Nanobody variants against a bacterial cytidylate kinase

The nanobody covered a surface of bacterial cytidylate kinase made up of hydrophobic β-strand residues, an adjoining loop and the C-terminal helix. All structures and binding outcomes described here were computed predictions, and none was tested experimentally.

Target sequence: MKDQIVPVITIDGPSGAGKGTIAQMLALDLEWNILDSGALYRTLAYFMLENGIALKDFNKKKDYIHKNFLVKFDPGIIGEPVKVIFNNKDITSKVRTEEIAKKTSDLAADPIIRDFIKPCQRDFKKPPGLIADGRDMGTVIFKDAEHKIFLTASSQERAKRRQTQLKRQGSEVNMRLLLQELEERDRKDTEREHSPLKPADSSIIIDTSNLEPEGVIKEIKKFI

Starting nanobody sequence: EVQLVESGGGLVQPGGSLTLSCAASGFTYPPDMMAWYRQAPGKKRELVAGINLADKTGYADSVKGRFTISRDNAKNSVYLQMNSLRAEDTAVYYCAAYVYTPRSSGVLTYWGQGTLVTVSS

Residues were numbered sequentially along each chain, not by an antibody scheme. In the starting model, all three binding loops (CDR1 to CDR3) and the framework met the kinase. Binder Met33 lay against target Ile204, Ile205 and Phe223, binder Leu47 against target Glu219, Lys222 and Phe223, and binder Tyr100 against target Lys198 and Pro199. Each mutant was compared with the baseline, the best design up to that point.

With Gly50→Asn and Lys56→Gln in CDR2, predicted affinity fell sharply. Gly50 had grazed target Phe223, while Lys56 had hydrogen-bonded to target His147 and the Phe223 backbone and lain against Ile204 and Phe223. The mutant could not be placed reliably on the kinase. Crowding at position 50 or the shorter reach of glutamine could have been responsible.

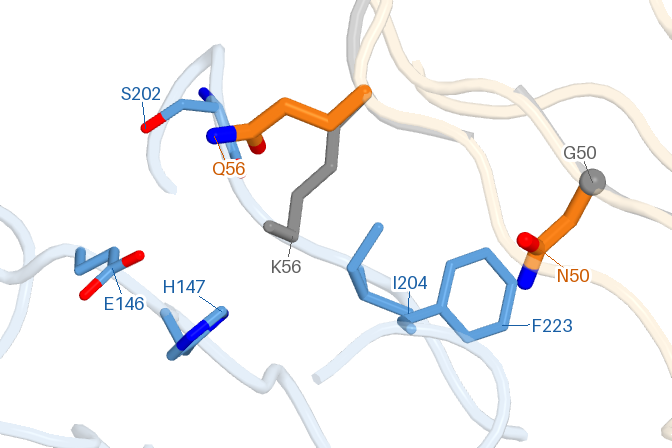
Lys56→Gln and Gly50→Asn laid onto the baseline pose near target His147, Ile204 and Phe223, with old side chains gray, new ones orange and target residues blue. Only one of the repeated predictions is pictured each time, with dashes for its possible hydrogen bonds; a bond that most other predictions lack is treated as absent in the text.

Combining Asp32→Tyr, Lys56→Tyr, Tyr98→Ile and Pro102→His made predicted binding much weaker. Asp32 had rested on target Ile205, whereas Tyr98 and Pro102 had only brushed target Asp207 and Thr190, respectively. No dependable complex emerged. A rigid ring may have been unable to reproduce the hydrogen bonds of the flexible Lys56, but the four effects could not be separated.

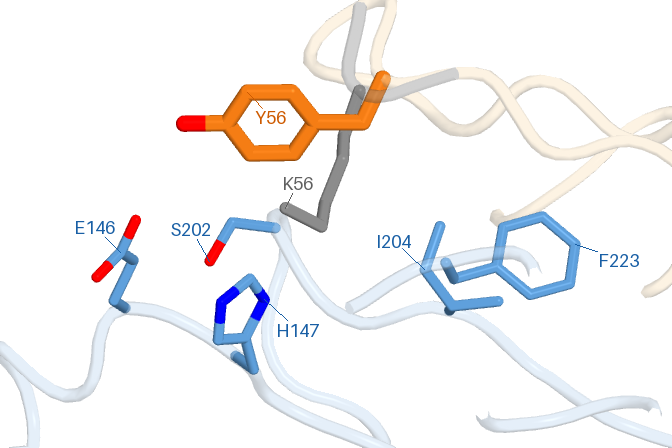
Lys56→Tyr beside target Glu146, His147, Ile204 and Phe223.

Asn52→His alone was expected to reduce affinity greatly. In CDR2, Asn52 had hydrogen-bonded to the backbone of target Ser202 and Ser203 and nestled against Ser202 and Ile204. With histidine, the binding orientation became uncertain, suggesting that the larger ring could not match the fit of a compact amide against the backbone.

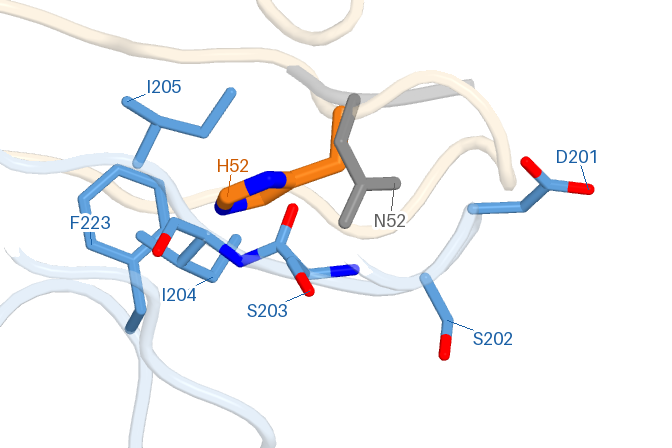
Asn52→His laid onto the baseline pose near target Ser202, Ser203 and Ile204.

With Ala54→Val in CDR2, predicted affinity rose, and the mutant became the baseline. Both side chains rested on target Ser202, so the branched valine may simply have covered that loop more fully. Elsewhere, binder Lys56 lost its packing against target Phe223, and the contacts gave no firm explanation for the gain.

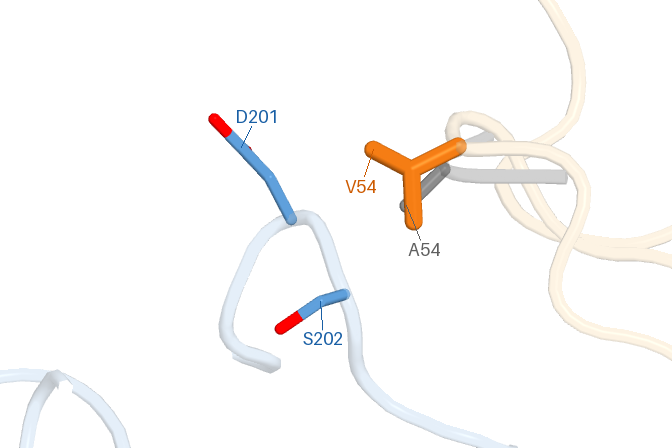
Ala54→Val beside target Asp201 and Ser202.

Tyr98→Phe and Ser105→Pro in CDR3 were predicted to stabilize the complex greatly, and both were carried forward. Position 98 stayed against target Ile205, and proline, like serine, only skimmed target Ser155, Arg158 and Asp186. Nearby, binder Val107 gained contact with target Pro199 and binder Thr109 formed a hydrogen bond to target Asp207, while the backbone of binder Pro102 lost one to target Thr190. CDR3 appeared to have settled differently, although this mutant did not show which mutation mattered.

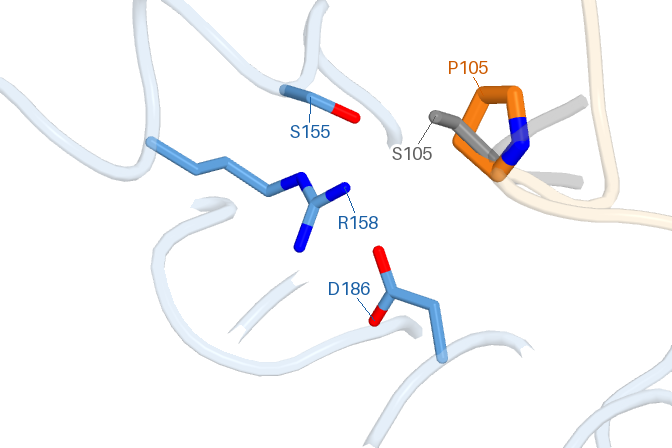
Ser105→Pro beside target Ser155, Arg158 and Asp186.

Asp55→Gly left predicted affinity essentially unchanged and was not retained. Neither residue at this CDR2 position made lasting contact with the kinase, consistent with a side chain that contributed little to the interface.

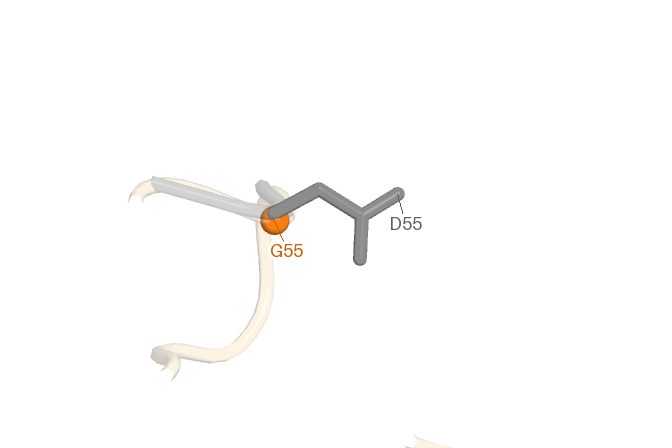
Asp55→Gly, with no target residue close enough to be drawn.

For Gly50→Ile with Phe98→Tyr, predicted binding was far weaker. Gly50 had sat at the edge of target Phe223 and Phe98 against target Ile205, and the mutant had no well-defined binding mode. Isoleucine may have needed room that was unavailable, and the restored hydroxyl at position 98 could also have contributed.

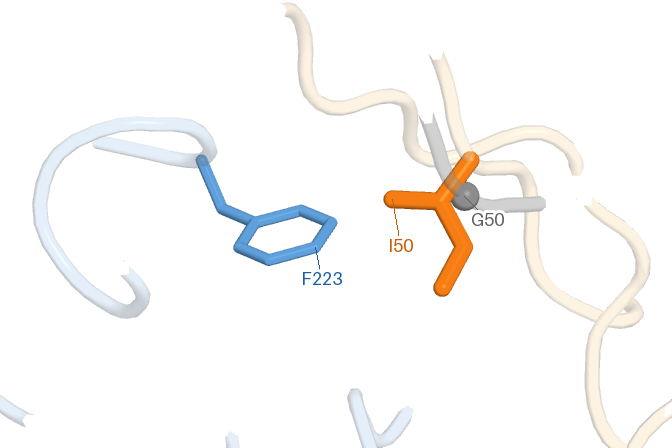
Gly50→Ile beside target Phe223.

Together, Asp55→Gly, Arg103→Glu, Gly106→Glu and Thr109→Ala were predicted to destabilize the complex severely. Arg103 and Gly106 had made only glancing contact with target Thr190, but Thr109 had supplied a hydrogen bond to target Asp207 that alanine's side chain could not. The added negative charge might also have been repelled by target Asp186 and Glu191. Without a reliable model of the bound mutant, both explanations remained tentative.

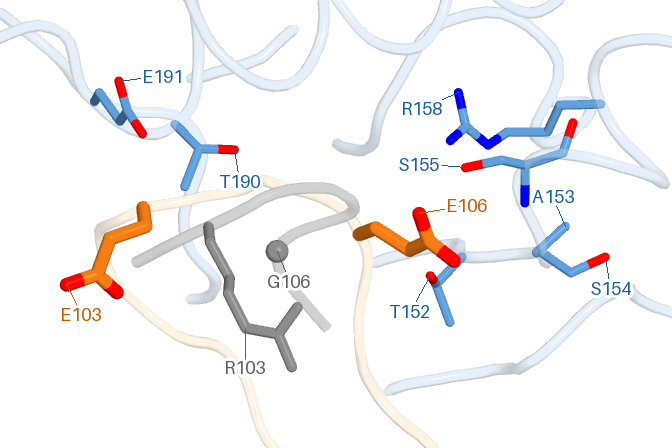
Gly106→Glu and Arg103→Glu laid onto the baseline pose near target Arg158, Thr190 and Glu191.

Lys56→Tyr paired with Val107→Trp lowered predicted affinity steeply. Val107 had fitted among target Phe150, Thr152, Pro199 and Ile205, with its backbone hydrogen-bonded to Thr152. The mutant found no convincing placement. Tryptophan was probably too large for this mostly hydrophobic hollow, although the lysine that bonded to target His147 was removed at the same time.

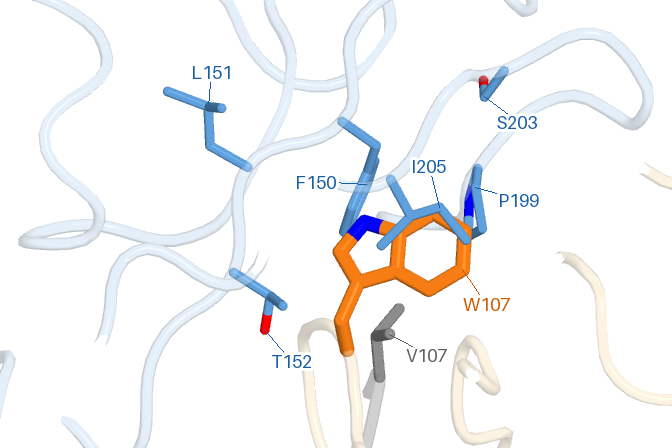
Val107→Trp laid onto the baseline pose among target Phe150, Thr152, Pro199 and Ile205.

Phe98→Tyr on its own was expected to reduce affinity, so phenylalanine stayed. Both rings lay against target Ile205, and the contacts did not explain the difference. One possibility was the cost of partly burying a hydroxyl beside a hydrophobic residue. The loss was milder than when Gly50→Ile accompanied it, which pointed to an additional penalty from the isoleucine.

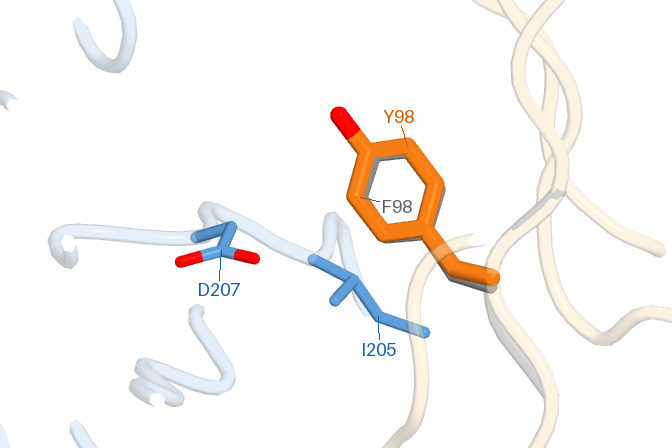
Phe98→Tyr beside target Ile205 and Asp207.

After Pro105→Ser, predicted binding was about as strong as before, and the baseline kept proline. Either residue made only light contact with target Ser155, Arg158 and Asp186. The two single reversions thus suggested that the earlier paired gain owed more to Phe98 than to Pro105.

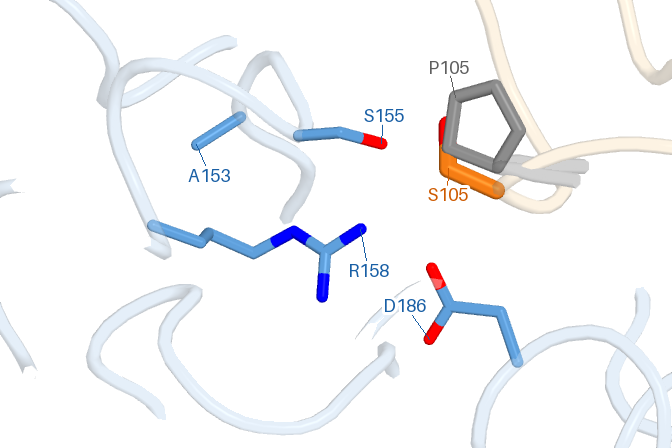
Pro105→Ser beside target Ser155, Arg158 and Asp186.

The mutant carrying Val54→Ser, Tyr59→Pro, Pro102→Ser and Pro105→Met had far lower predicted affinity. In the baseline, Val54 covered target Asp201 and Ser202, Tyr59 shared a backbone hydrogen bond with target Lys222, and the two CDR3 prolines scarcely reached the kinase. The mutant's position on the target was unresolved. Proline lacks an amide hydrogen and restricts the backbone, so it may have disturbed the bond at position 59, but no mutation was isolated.

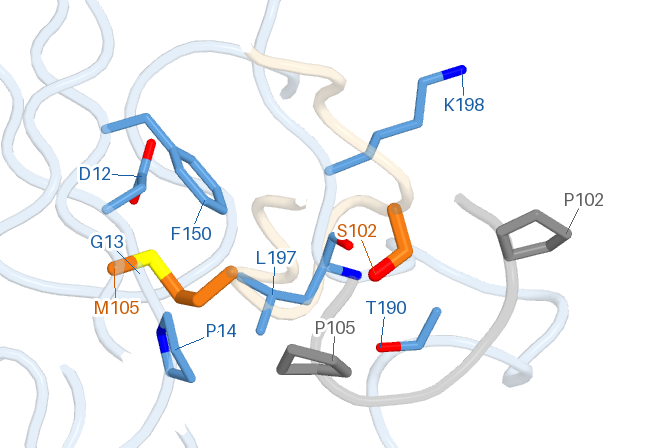
Pro105→Met and Pro102→Ser laid onto the baseline pose near target Pro14, Phe150, Thr190 and Leu197.

Gly50→Met, Ser104→Glu, Pro105→Tyr and Thr109→Arg were together expected to reduce affinity greatly. No trustworthy complex was obtained. Ser104 had lain against target Asp186, where a glutamate would bring like charges together. The other mutations added bulk where Gly50 had approached target Phe223, Pro105 had skimmed target Arg158 and its neighbours, and Thr109 had bonded to target Asp207. Repulsion and crowding were both plausible causes.

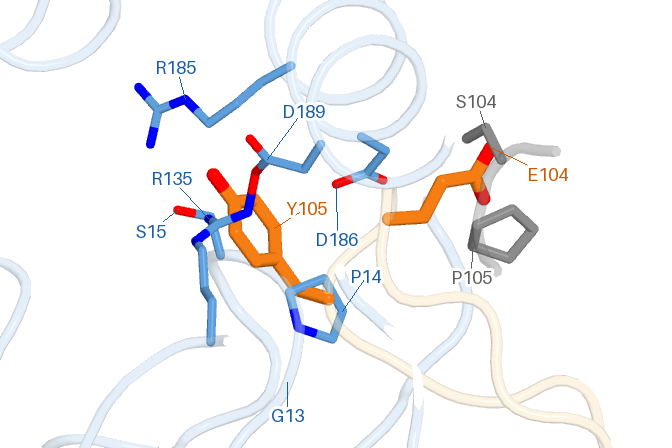
Pro105→Tyr and Ser104→Glu laid onto the baseline pose near target Pro14, Arg185, Asp186 and Asp189.

With Asp32→Lys, Ser104→Val, Pro105→Ser and Gly106→Gln, predicted binding was stronger, and all four were kept. In CDR1, Asp32 had only grazed target Pro199 and Ile205 in the baseline, whereas lysine lay along both and formed a salt bridge with target Asp201. In CDR3, Val104 gave up the serine's contact with target Asp186 and merely brushed target Thr190. Ser105 settled against Thr190, and Gln106 hydrogen-bonded to Asp186, where glycine had hardly touched the target. The new partners for two acidic target residues plausibly explained the gain, although no single mutation could be credited.

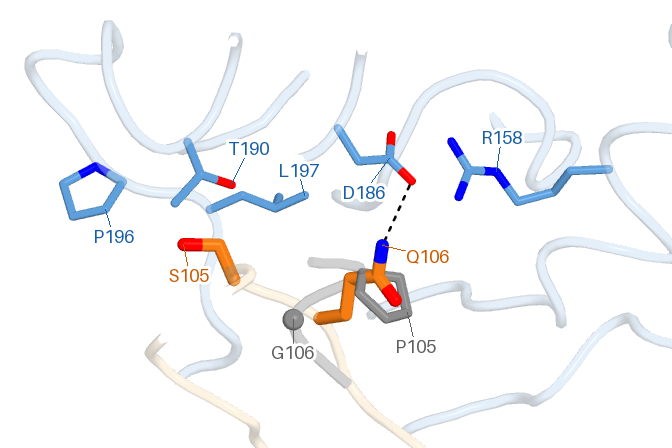
Pro105→Ser and Gly106→Gln near target Arg158, Asp186 and Thr190, with the old binder laid onto the new pose.

This mutant was the best design overall, with a confidently modelled interface and much higher predicted affinity than the starting nanobody. It carried Asp32→Lys, Ala54→Val, Tyr98→Phe, Ser104→Val and Gly106→Gln, while position 105 had returned to its original serine.

Final nanobody sequence: EVQLVESGGGLVQPGGSLTLSCAASGFTYPPKMMAWYRQAPGKKRELVAGINLVDKTGYADSVKGRFTISRDNAKNSVYLQMNSLRAEDTAVYYCAAFVYTPRVSQVLTYWGQGTLVTVSS

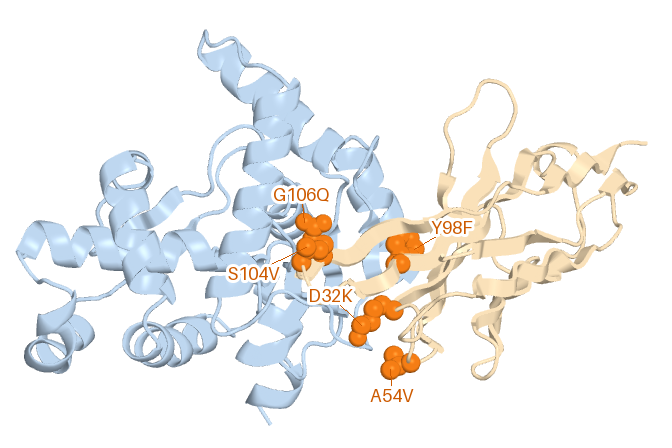
The whole final complex, with the target pale blue, the binder pale orange and side chains that differ from the start as orange spheres.

Overall, the predictions favored closely fitting hydrophobic side chains around target Ile205: binder Met33, Val107 and, at position 98, phenylalanine rather than tyrosine. Valine was preferred to alanine at binder position 54. Around this core, the favored design paired binder Asn52 with the backbone of target Ser202 and Ser203, and binder Lys56 with target His147. Binder Lys32, Gln106 and Thr109 offered a positive charge or hydrogen-bond donor to target Asp201, Asp186 and Asp207, respectively. Binder Leu47 and the Tyr59 backbone held the C-terminal helix and Tyr100 covered the adjoining target loop, although Met33, Leu47 and Tyr100 were never varied.

The predictions disfavored histidine at binder position 52. On the less certain evidence of combined mutations, they also favored keeping glycine at 50 and lysine at 56, and avoiding proline at 59, a bulky ring at 107 and added glutamates in CDR3.